Scientist: The target is a peptidoglycan-binding protein from Streptomyces, and the site is a patch of helices and loops. The binder is a nanobody, numbered sequentially along its chain.

Target: MRKTGKSKALLATGTMMAALLGGVITASPANAAAPVFASGPAAAAAIHPCGETTIRTRSALTLIIVPRIRGSISTCYARQGMSGDYVYALQVNILVCYAGTPAATYIKNSGGADGVYGAGTRDAFKWIQRNVWGLTGSNVDGVYGPYARDHMLFALWWHTNTVPTTTNGRCSRYDV

Starting binder: EVQLVESGGGLVQAGGSLRLSCVASGIISDSDAMAWYRQPPGNERDWVATIKYDITFYADSVKGRFTVSRDNAKNTLYLQMNSLEPEDTATYYCWDWDRDIWGQGTLVTVSS

The two are predicted to dock like this:
């Protein structure tokens, strides 16, 4: 279950509205570039949607929960319209680690951590992107992606043989 | 139960400084998310700053000028406000986000 690999392999497959860079002969298929989500100012490659969670150990008894594609691959996106345990984990991260900010209030006012990436979760990520990470323009898109994974505070959980519980407000980054 | 009382407001000239205090009647801990909000005359409450453990966040309009801190031994949350501008004129409120408890507010008036 636990995979601690730090590999960030990108599976660049997608069929979204293409954006051609004018005159580039080596551009991706003209109309098939996958969307670039919440990857920060230098994002260039398409990534796959998240669908699952993985854990990353932080101490003998604590861990963080991270959205993933498969195995240890956590280079993925989550956005409005998606749902699952990985969305729930992201919402808990915001409620715990960004408590007392407008981002956490957006989540609280939209029903809390319900595992559904709705407008409240989108607006929470937009707020964090702009106000915590200093992103601007098209990079404030309300989408969880690799940039968010690398910069976000993740809630710390107690690791047990039963259902894990949070450490009541302690947080860690993905890469320490 | 827990009550929050702000103090330290008053009239100050532009460019001046004030330190607001928010005293809790019960024990507050580092795990409590505490925030400062302000309400300019005739406007909605605006978020100013938040503190939880050693993590702080600031609104863009106050970043670099205001500092939120707390002293748990005194059950007190602080807001140090420097380089005050007339647009900082507002009633300032302390908020315990976890308990959803507000103080009564303290008025800050910055004259030009």
């Amino acid at each position: 279950m636990r995979k601690t690999g730090k590999s960030k392999a990108l599976l660049a497959t997608g069929t979204m509205m293409a954006a051609l860079l004018g005159g580039v002969i080596t551009a991706s298929p003209a109309n098939a570039a996958a969307p670039v989500f919440a990857s920060g100012p230098a994002a260039a490659a398409a990534i796959h949607p998240c669908g699952e969670t993985t854990i990353r150990t932080r101490s003998a008894l604590t861990l963080i929960i991270v959205p993933r594609i498969r195995g240890s691959i956590s280079t993925c996106y989550a956005r409005q319209g998606m749902s699952g345990d990985y969305v729930y984990a992201l919402q808990v991260n915001i409620l715990v680690c960004y408590a007392g900010t407008p981002a956490a209030t957006y989540i609280k006012n939209s029903g809390g951590a319900d595992g559904v990436y709705g407008a409240g979760t989108r607006d929470a990520f937009k707020w964090i992107q702009r106000n915590v990470w200093g992103l601007t323009g098209s990079n404030v898109d309300g989408v969880y992606g690799p940039y968010a994974r690398d910069h976000m505070l993740f809630a710390l959980w107690w690791h047990t043989n039963t259902v894990p519980t949070t450490t009541n407000g302690r947080c860690s980054r993905y890469d320490v | 139960e827990v009550q929050l009382v702000e103090s330290g407001g008053g009239l100050v000239q532009a460019g001046g400084s004030l330190r607001l205090s928010c005293v809790a009647s019960g024990i507050i801990s580092d795990s409590d998310a505490m925030a400062w909000y302000r309400q300019p005359p005739g406007n909605e409450r605006d978020w100013v700053a938040t503190i939880k453990y050693d993590i702080t966040f600031y609104a863009d309009s106050v970043k670099g000028r205001f500092t939120v801190s707390r002293d748990n031994a005194k059950n007190t949350l602080y807001l140090q406000m420097n380089s005050l501008e007339p647009e900082d004129t507002a009633t300032y409120y302390c908020w315990d986000w976890d308990r959803d408890i507000w103080g009564q507010g303290t008025l800050v008036t910055v004259s030009s």

How do they meet?

Colleague: Binder A33, T50 and W97 gather around the target's A99–G100 loop. Binder W47 rests on target P102 and W127, and binder F57 on target Y98, T101 and V132. Binder K52 and Y53 reach the target's N168–R170 loop. All structures and binding effects here are computed, and experiments would be needed to confirm them.

Scientist: Following Y53→E + I55→V in CDR2, how does the binder compare with the start?

Colleague: It is predicted to bind comparably, so the start remains the running best. Glutamate keeps tyrosine's contact with target R170, but loses target G169 and the hydrogen bond to the target's N168 backbone. The shorter valine lets go of target L153. Binder K52 and W97 also lose hydrogen bonds, while binder W95 gains contact with target G100.

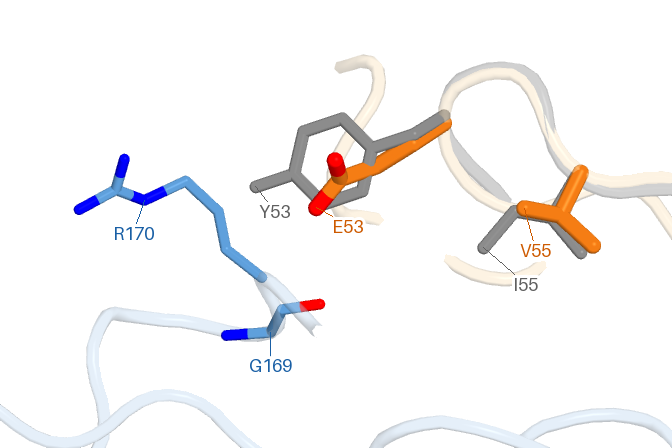
Y53→E + I55→V near target G169 and R170, with the old binder overlaid on the new pose, old side chains gray, new ones orange and target residues blue. Throughout, dashed lines are the polar contacts of just the one model drawn; some don't hold up in repeat predictions, and the text doesn't count them.

Scientist: Gain, loss or no change from S31→T + T50→I?

Colleague: Essentially no predicted change, and neither edit is kept. Binder residue 31 grazes target N168 either way. Isoleucine still lies against target G100 and T101, but lacks the hydroxyl for threonine's bond to the G100 backbone. That bond appears dispensable in this variant.

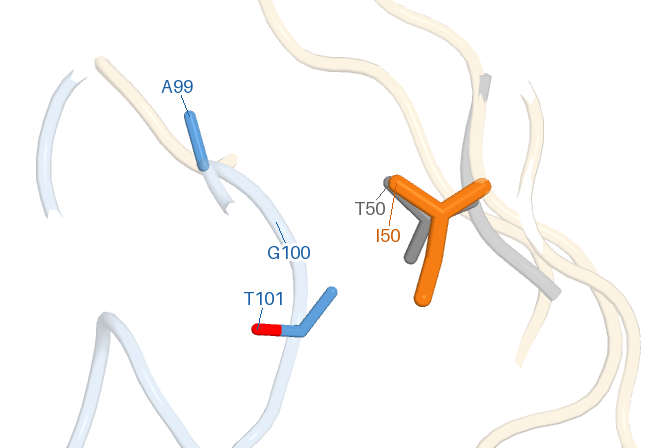
T50→I beside target A99, G100 and T101.

Scientist: Is A33→L + T50→W enhancing, neutral or detrimental for affinity?

Colleague: Strongly detrimental in the prediction, with no reliable pose. Binder A33 in CDR1 sits against target A99, and binder T50 against target G100 and T101. Larger side chains probably crowd this loop, though the pair doesn't reveal which edit is responsible.

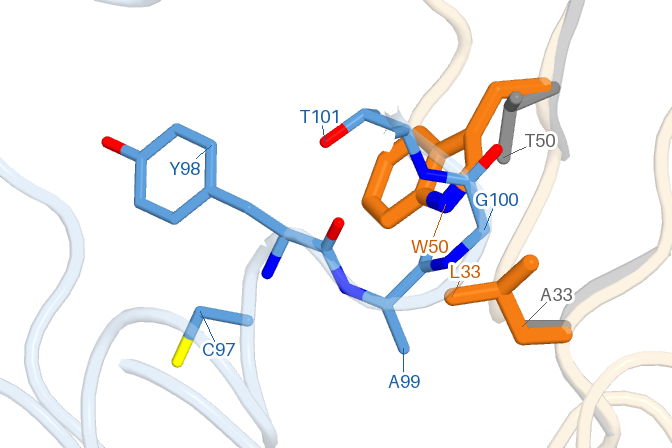
A33→L + T50→W overlaid on the earlier pose, beside target C97 through T101.

Scientist: Is W97→L an upgrade?

Colleague: No, a large predicted downgrade. This CDR3 tryptophan spreads across target L95, A99, G100, A104 and K108 and hydrogen-bonds to target T105. The variant cannot be placed with confidence, plausibly because leucine offers neither the broad ring nor its hydrogen-bond donor.

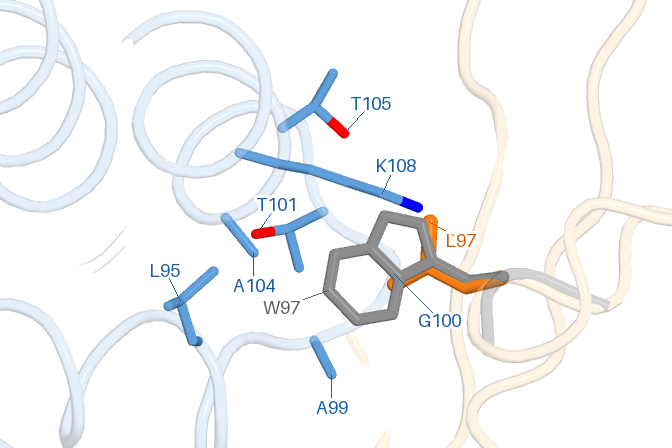
W97→L overlaid on the earlier pose, near target L95, A99, A104, T105 and K108.

Scientist: Does Y53→K + W97→K do anything to binding at all?

Colleague: Yes, it greatly weakens predicted binding and leaves the pose uncertain. Flexible, charged lysines replace the rings against target G169 and A104, respectively. Losing binder W97 is the likely cause, given the leucine variant, but the other edit may contribute.

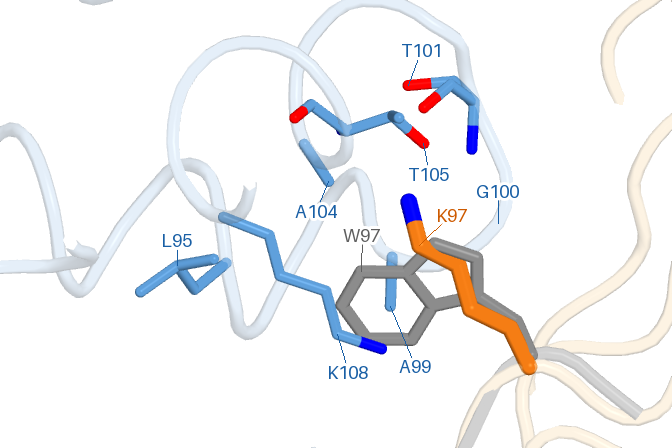
W97→K overlaid on the earlier pose, near target L95, A99, A104, T105 and K108.

Scientist: How does W95→Y compare with the running best?

Colleague: It is predicted to bind better and becomes the running best. The CDR3 tryptophan only brushes target T105, and tyrosine makes no lasting contact. Binder K52 also eases away from target G169. These contacts don't explain the gain.

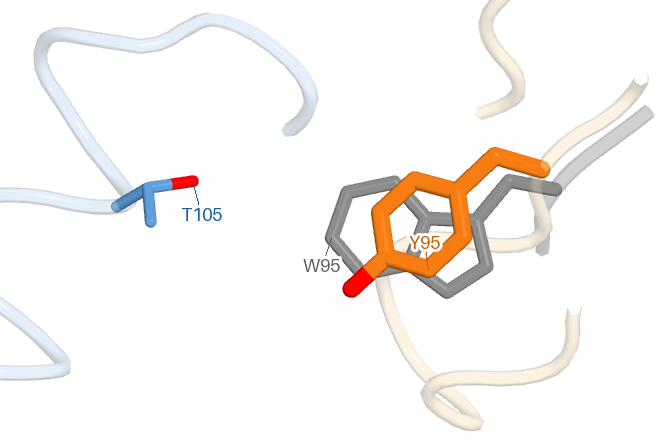
W95→Y near target T105.

Scientist: Gain, loss or no change from T50→L?

Colleague: A large computed loss. Threonine's fit against target G100 and T101 gives way to an unresolved pose. Since isoleucine is tolerated in an earlier pair, shape may matter more than polarity: threonine and isoleucine branch next to the backbone, whereas leucine branches farther out.

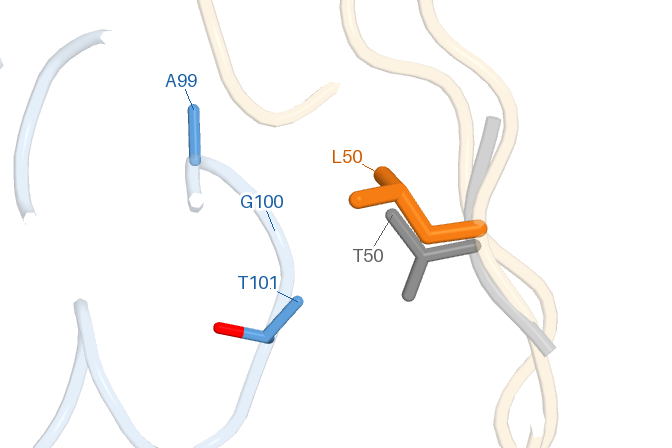
T50→L beside target A99, G100 and T101.

Scientist: How would you classify Y58→H?

Colleague: Detrimental to modelled affinity. This CDR2 tyrosine skims target N131, and histidine holds no steady contact. So faint a touch hardly explains the loss.

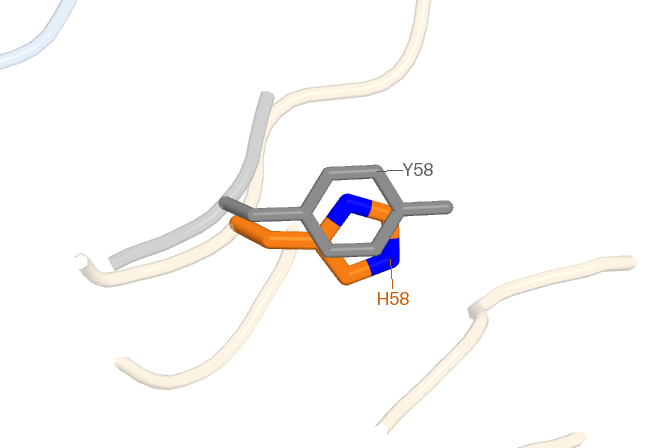
Y58→H, with no target residue close enough to draw.

Scientist: Is D98→I an upgrade?

Colleague: No, a predicted downgrade. Neither side chain at this CDR3 position engages the target consistently, and binder K52 actually regains target G169. The contacts leave the cause open.

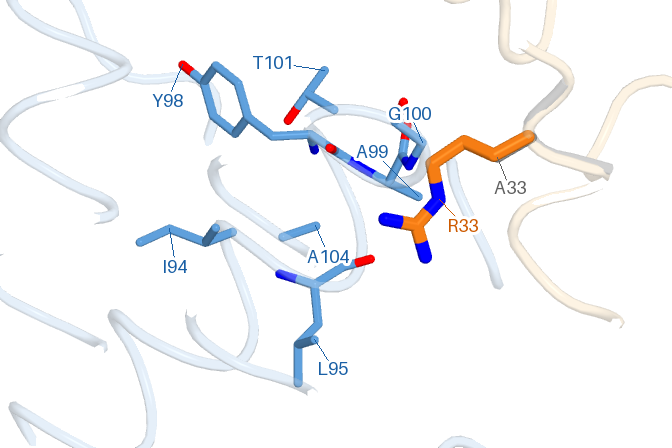
A33→R overlaid on the earlier pose, near target L95, Y98, A99 and G100.

Scientist: And what about A33→R itself, on the same running best?

Colleague: It greatly weakens predicted binding, and no dependable pose emerges. Alanine's methyl group fits against target A99, where a long, charged arginine probably has no room. Neither this edit nor D98→I is carried forward.

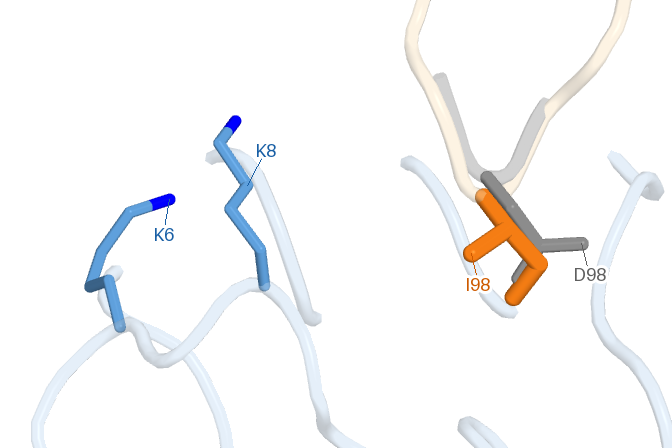
D98→I with target K6 and K8.

Scientist: Following I55→R, how does binding compare with the running best?

Colleague: It is predicted to be better, and the edit joins W95→Y in the running best. Isoleucine leans on target L153, whereas arginine lies against target C97 and hydrogen-bonds to the backbones of target C97 and G169. Its reach and multiple donors seem to suit these carbonyls, even though binder K52 loses its bond to target V96.

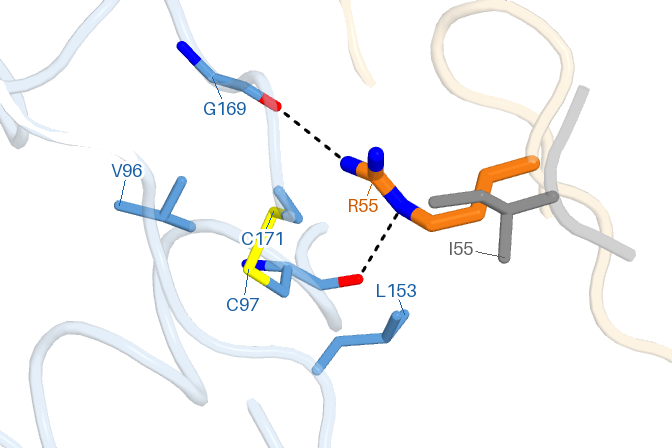
I55→R among target V96, C97, L153, G169 and C171.

Scientist: Gain, loss or no change from F57→H?

Colleague: A large predicted loss. Histidine keeps target Y98 and T101 and adds a hydrogen bond to the target's C97 backbone, but gives up target V132. The larger, more hydrophobic ring seems worth more here than an extra polar contact.

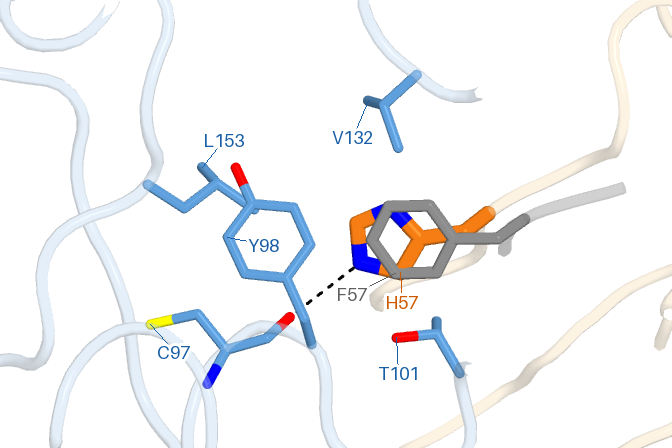
F57→H among target C97, Y98, T101 and V132.

Scientist: Is Y53→E alone enhancing, neutral or detrimental?

Colleague: Neutral in the prediction, and it isn't kept. Tyrosine hydrogen-bonds to target N168 and lies along target N168–R170, while glutamate only grazes that loop. Binder K52 picks up target A99, which may compensate, or the tyrosine's contacts may simply add little.

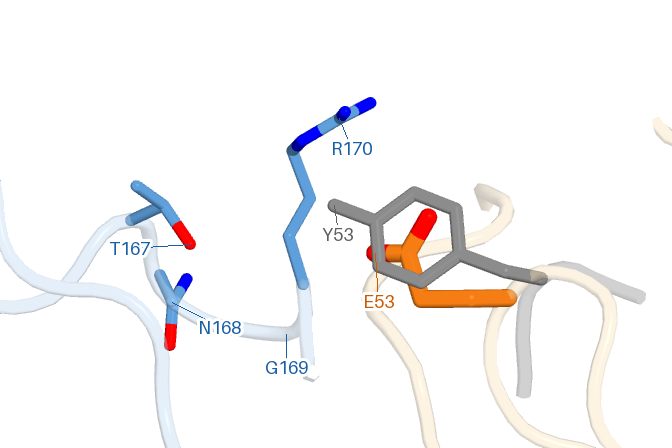
Y53→E beside target T167 through R170.

Scientist: Is R55→G an upgrade?

Colleague: No, a steep computed downgrade. Without a side chain, the bonds to target C97 and G169 vanish. The pose shifts, and binder Y53 loses target N168. New contacts from binder K52 to target C97 and binder D54 to target C171 apparently cannot replace the arginine's hold.

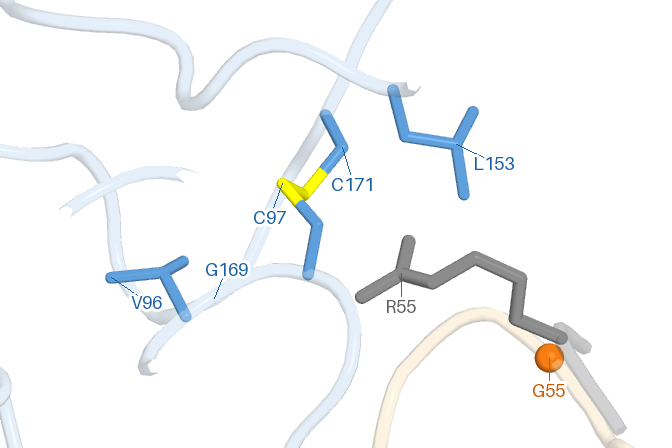
R55→G near target V96, C97, G169 and C171.

Scientist: Does K52→R + Y53→R do anything to binding?

Colleague: Yes, it strengthens predicted binding, and both edits enter the running best. Binder R52 hydrogen-bonds to the backbone of target V96, a residue the lysine only brushes. Binder R53 keeps the backbone bond to target N168 and the packing against target G169 and R170, despite R170's like charge. Binder S31 gains a bond to target N168. Neither edit can be credited alone.

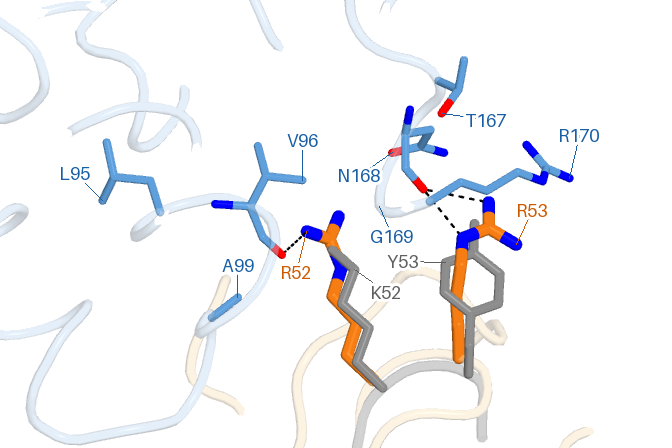
K52→R + Y53→R near target V96, N168, G169 and R170.

Scientist: How does S31→L + F57→V compare with the running best?

Colleague: It is expected to bind far worse, and its pose is uncertain. Leucine cannot make serine's bond to target N168, and valine removes the ring against target Y98, T101 and V132. The histidine variant casts suspicion on binder position 57, but either edit could matter.

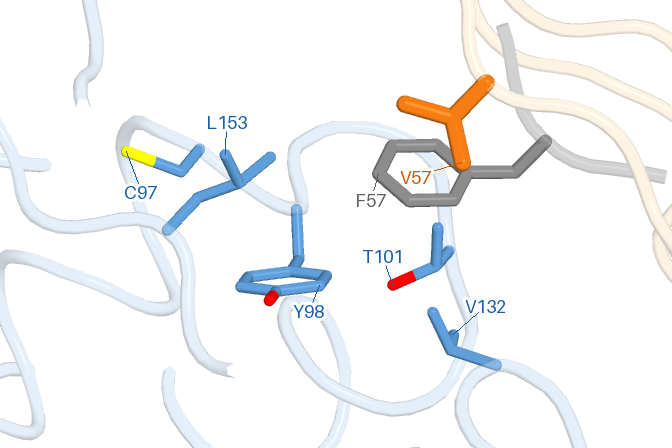
F57→V near target Y98, T101 and V132.

Scientist: Gain, loss or no change from A33→G?

Colleague: A large modelled loss. Alanine's packing against target A99 dwindles to a light touch on target A99 and G100, and binder S31 loses its bond to target N168. Removing the methyl may leave a gap or loosen CDR1.

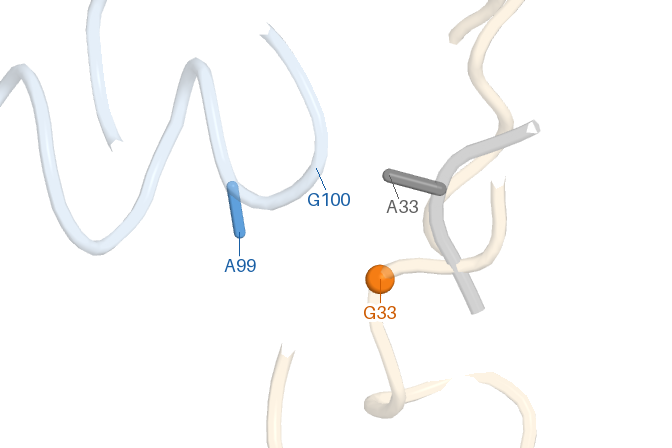
A33→G beside target A99 and G100.

Scientist: Which design is best overall?

Colleague: The one carrying W95→Y + I55→R + K52→R + Y53→R. It is predicted to bind far better than the start, with a confidently modelled interface.

Its sequence: EVQLVESGGGLVQAGGSLRLSCVASGIISDSDAMAWYRQPPGNERDWVATIRRDRTFYADSVKGRFTVSRDNAKNTLYLQMNSLEPEDTATYYCYDWDRDIWGQGTLVTVSS

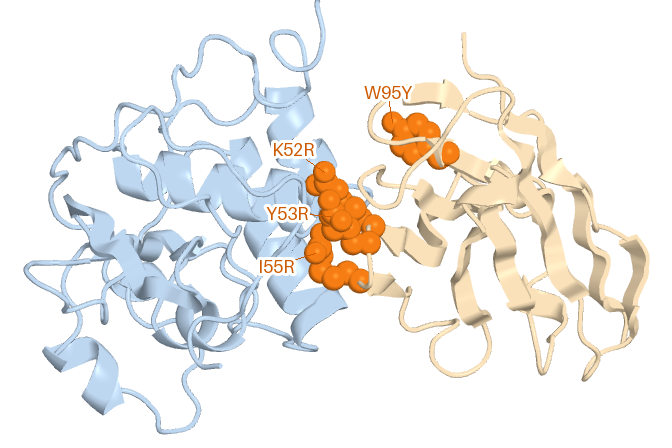
The final complex, with the target pale blue, the binder pale orange and side chains that differ from the start as orange spheres.

Scientist: What does this target want from a binder?

Colleague: The predictions favor a close fit around the target's A99–T101 loop: alanine at binder position 33 and a compact, beta-branched residue such as threonine at 50. They favor large aromatics nearby, with binder W97 against target A104 and T105 and binder F57 against target Y98 and V132. Binder W47 also packs at the interface, though no edit tests it.

They also favor long hydrogen-bond donors that reach the target's backbone, most clearly binder R55, along with R52 and R53 as a pair. Binder position 53 is fairly tolerant. Tyrosine at binder 58 and 95 and aspartate at 98 are preferred for reasons the contacts don't show. The edits to avoid are enlarging or removing the side chain at binder 33, placing leucine at 50, stripping the arginine from 55, and trading F57 or W97 for something smaller or more polar.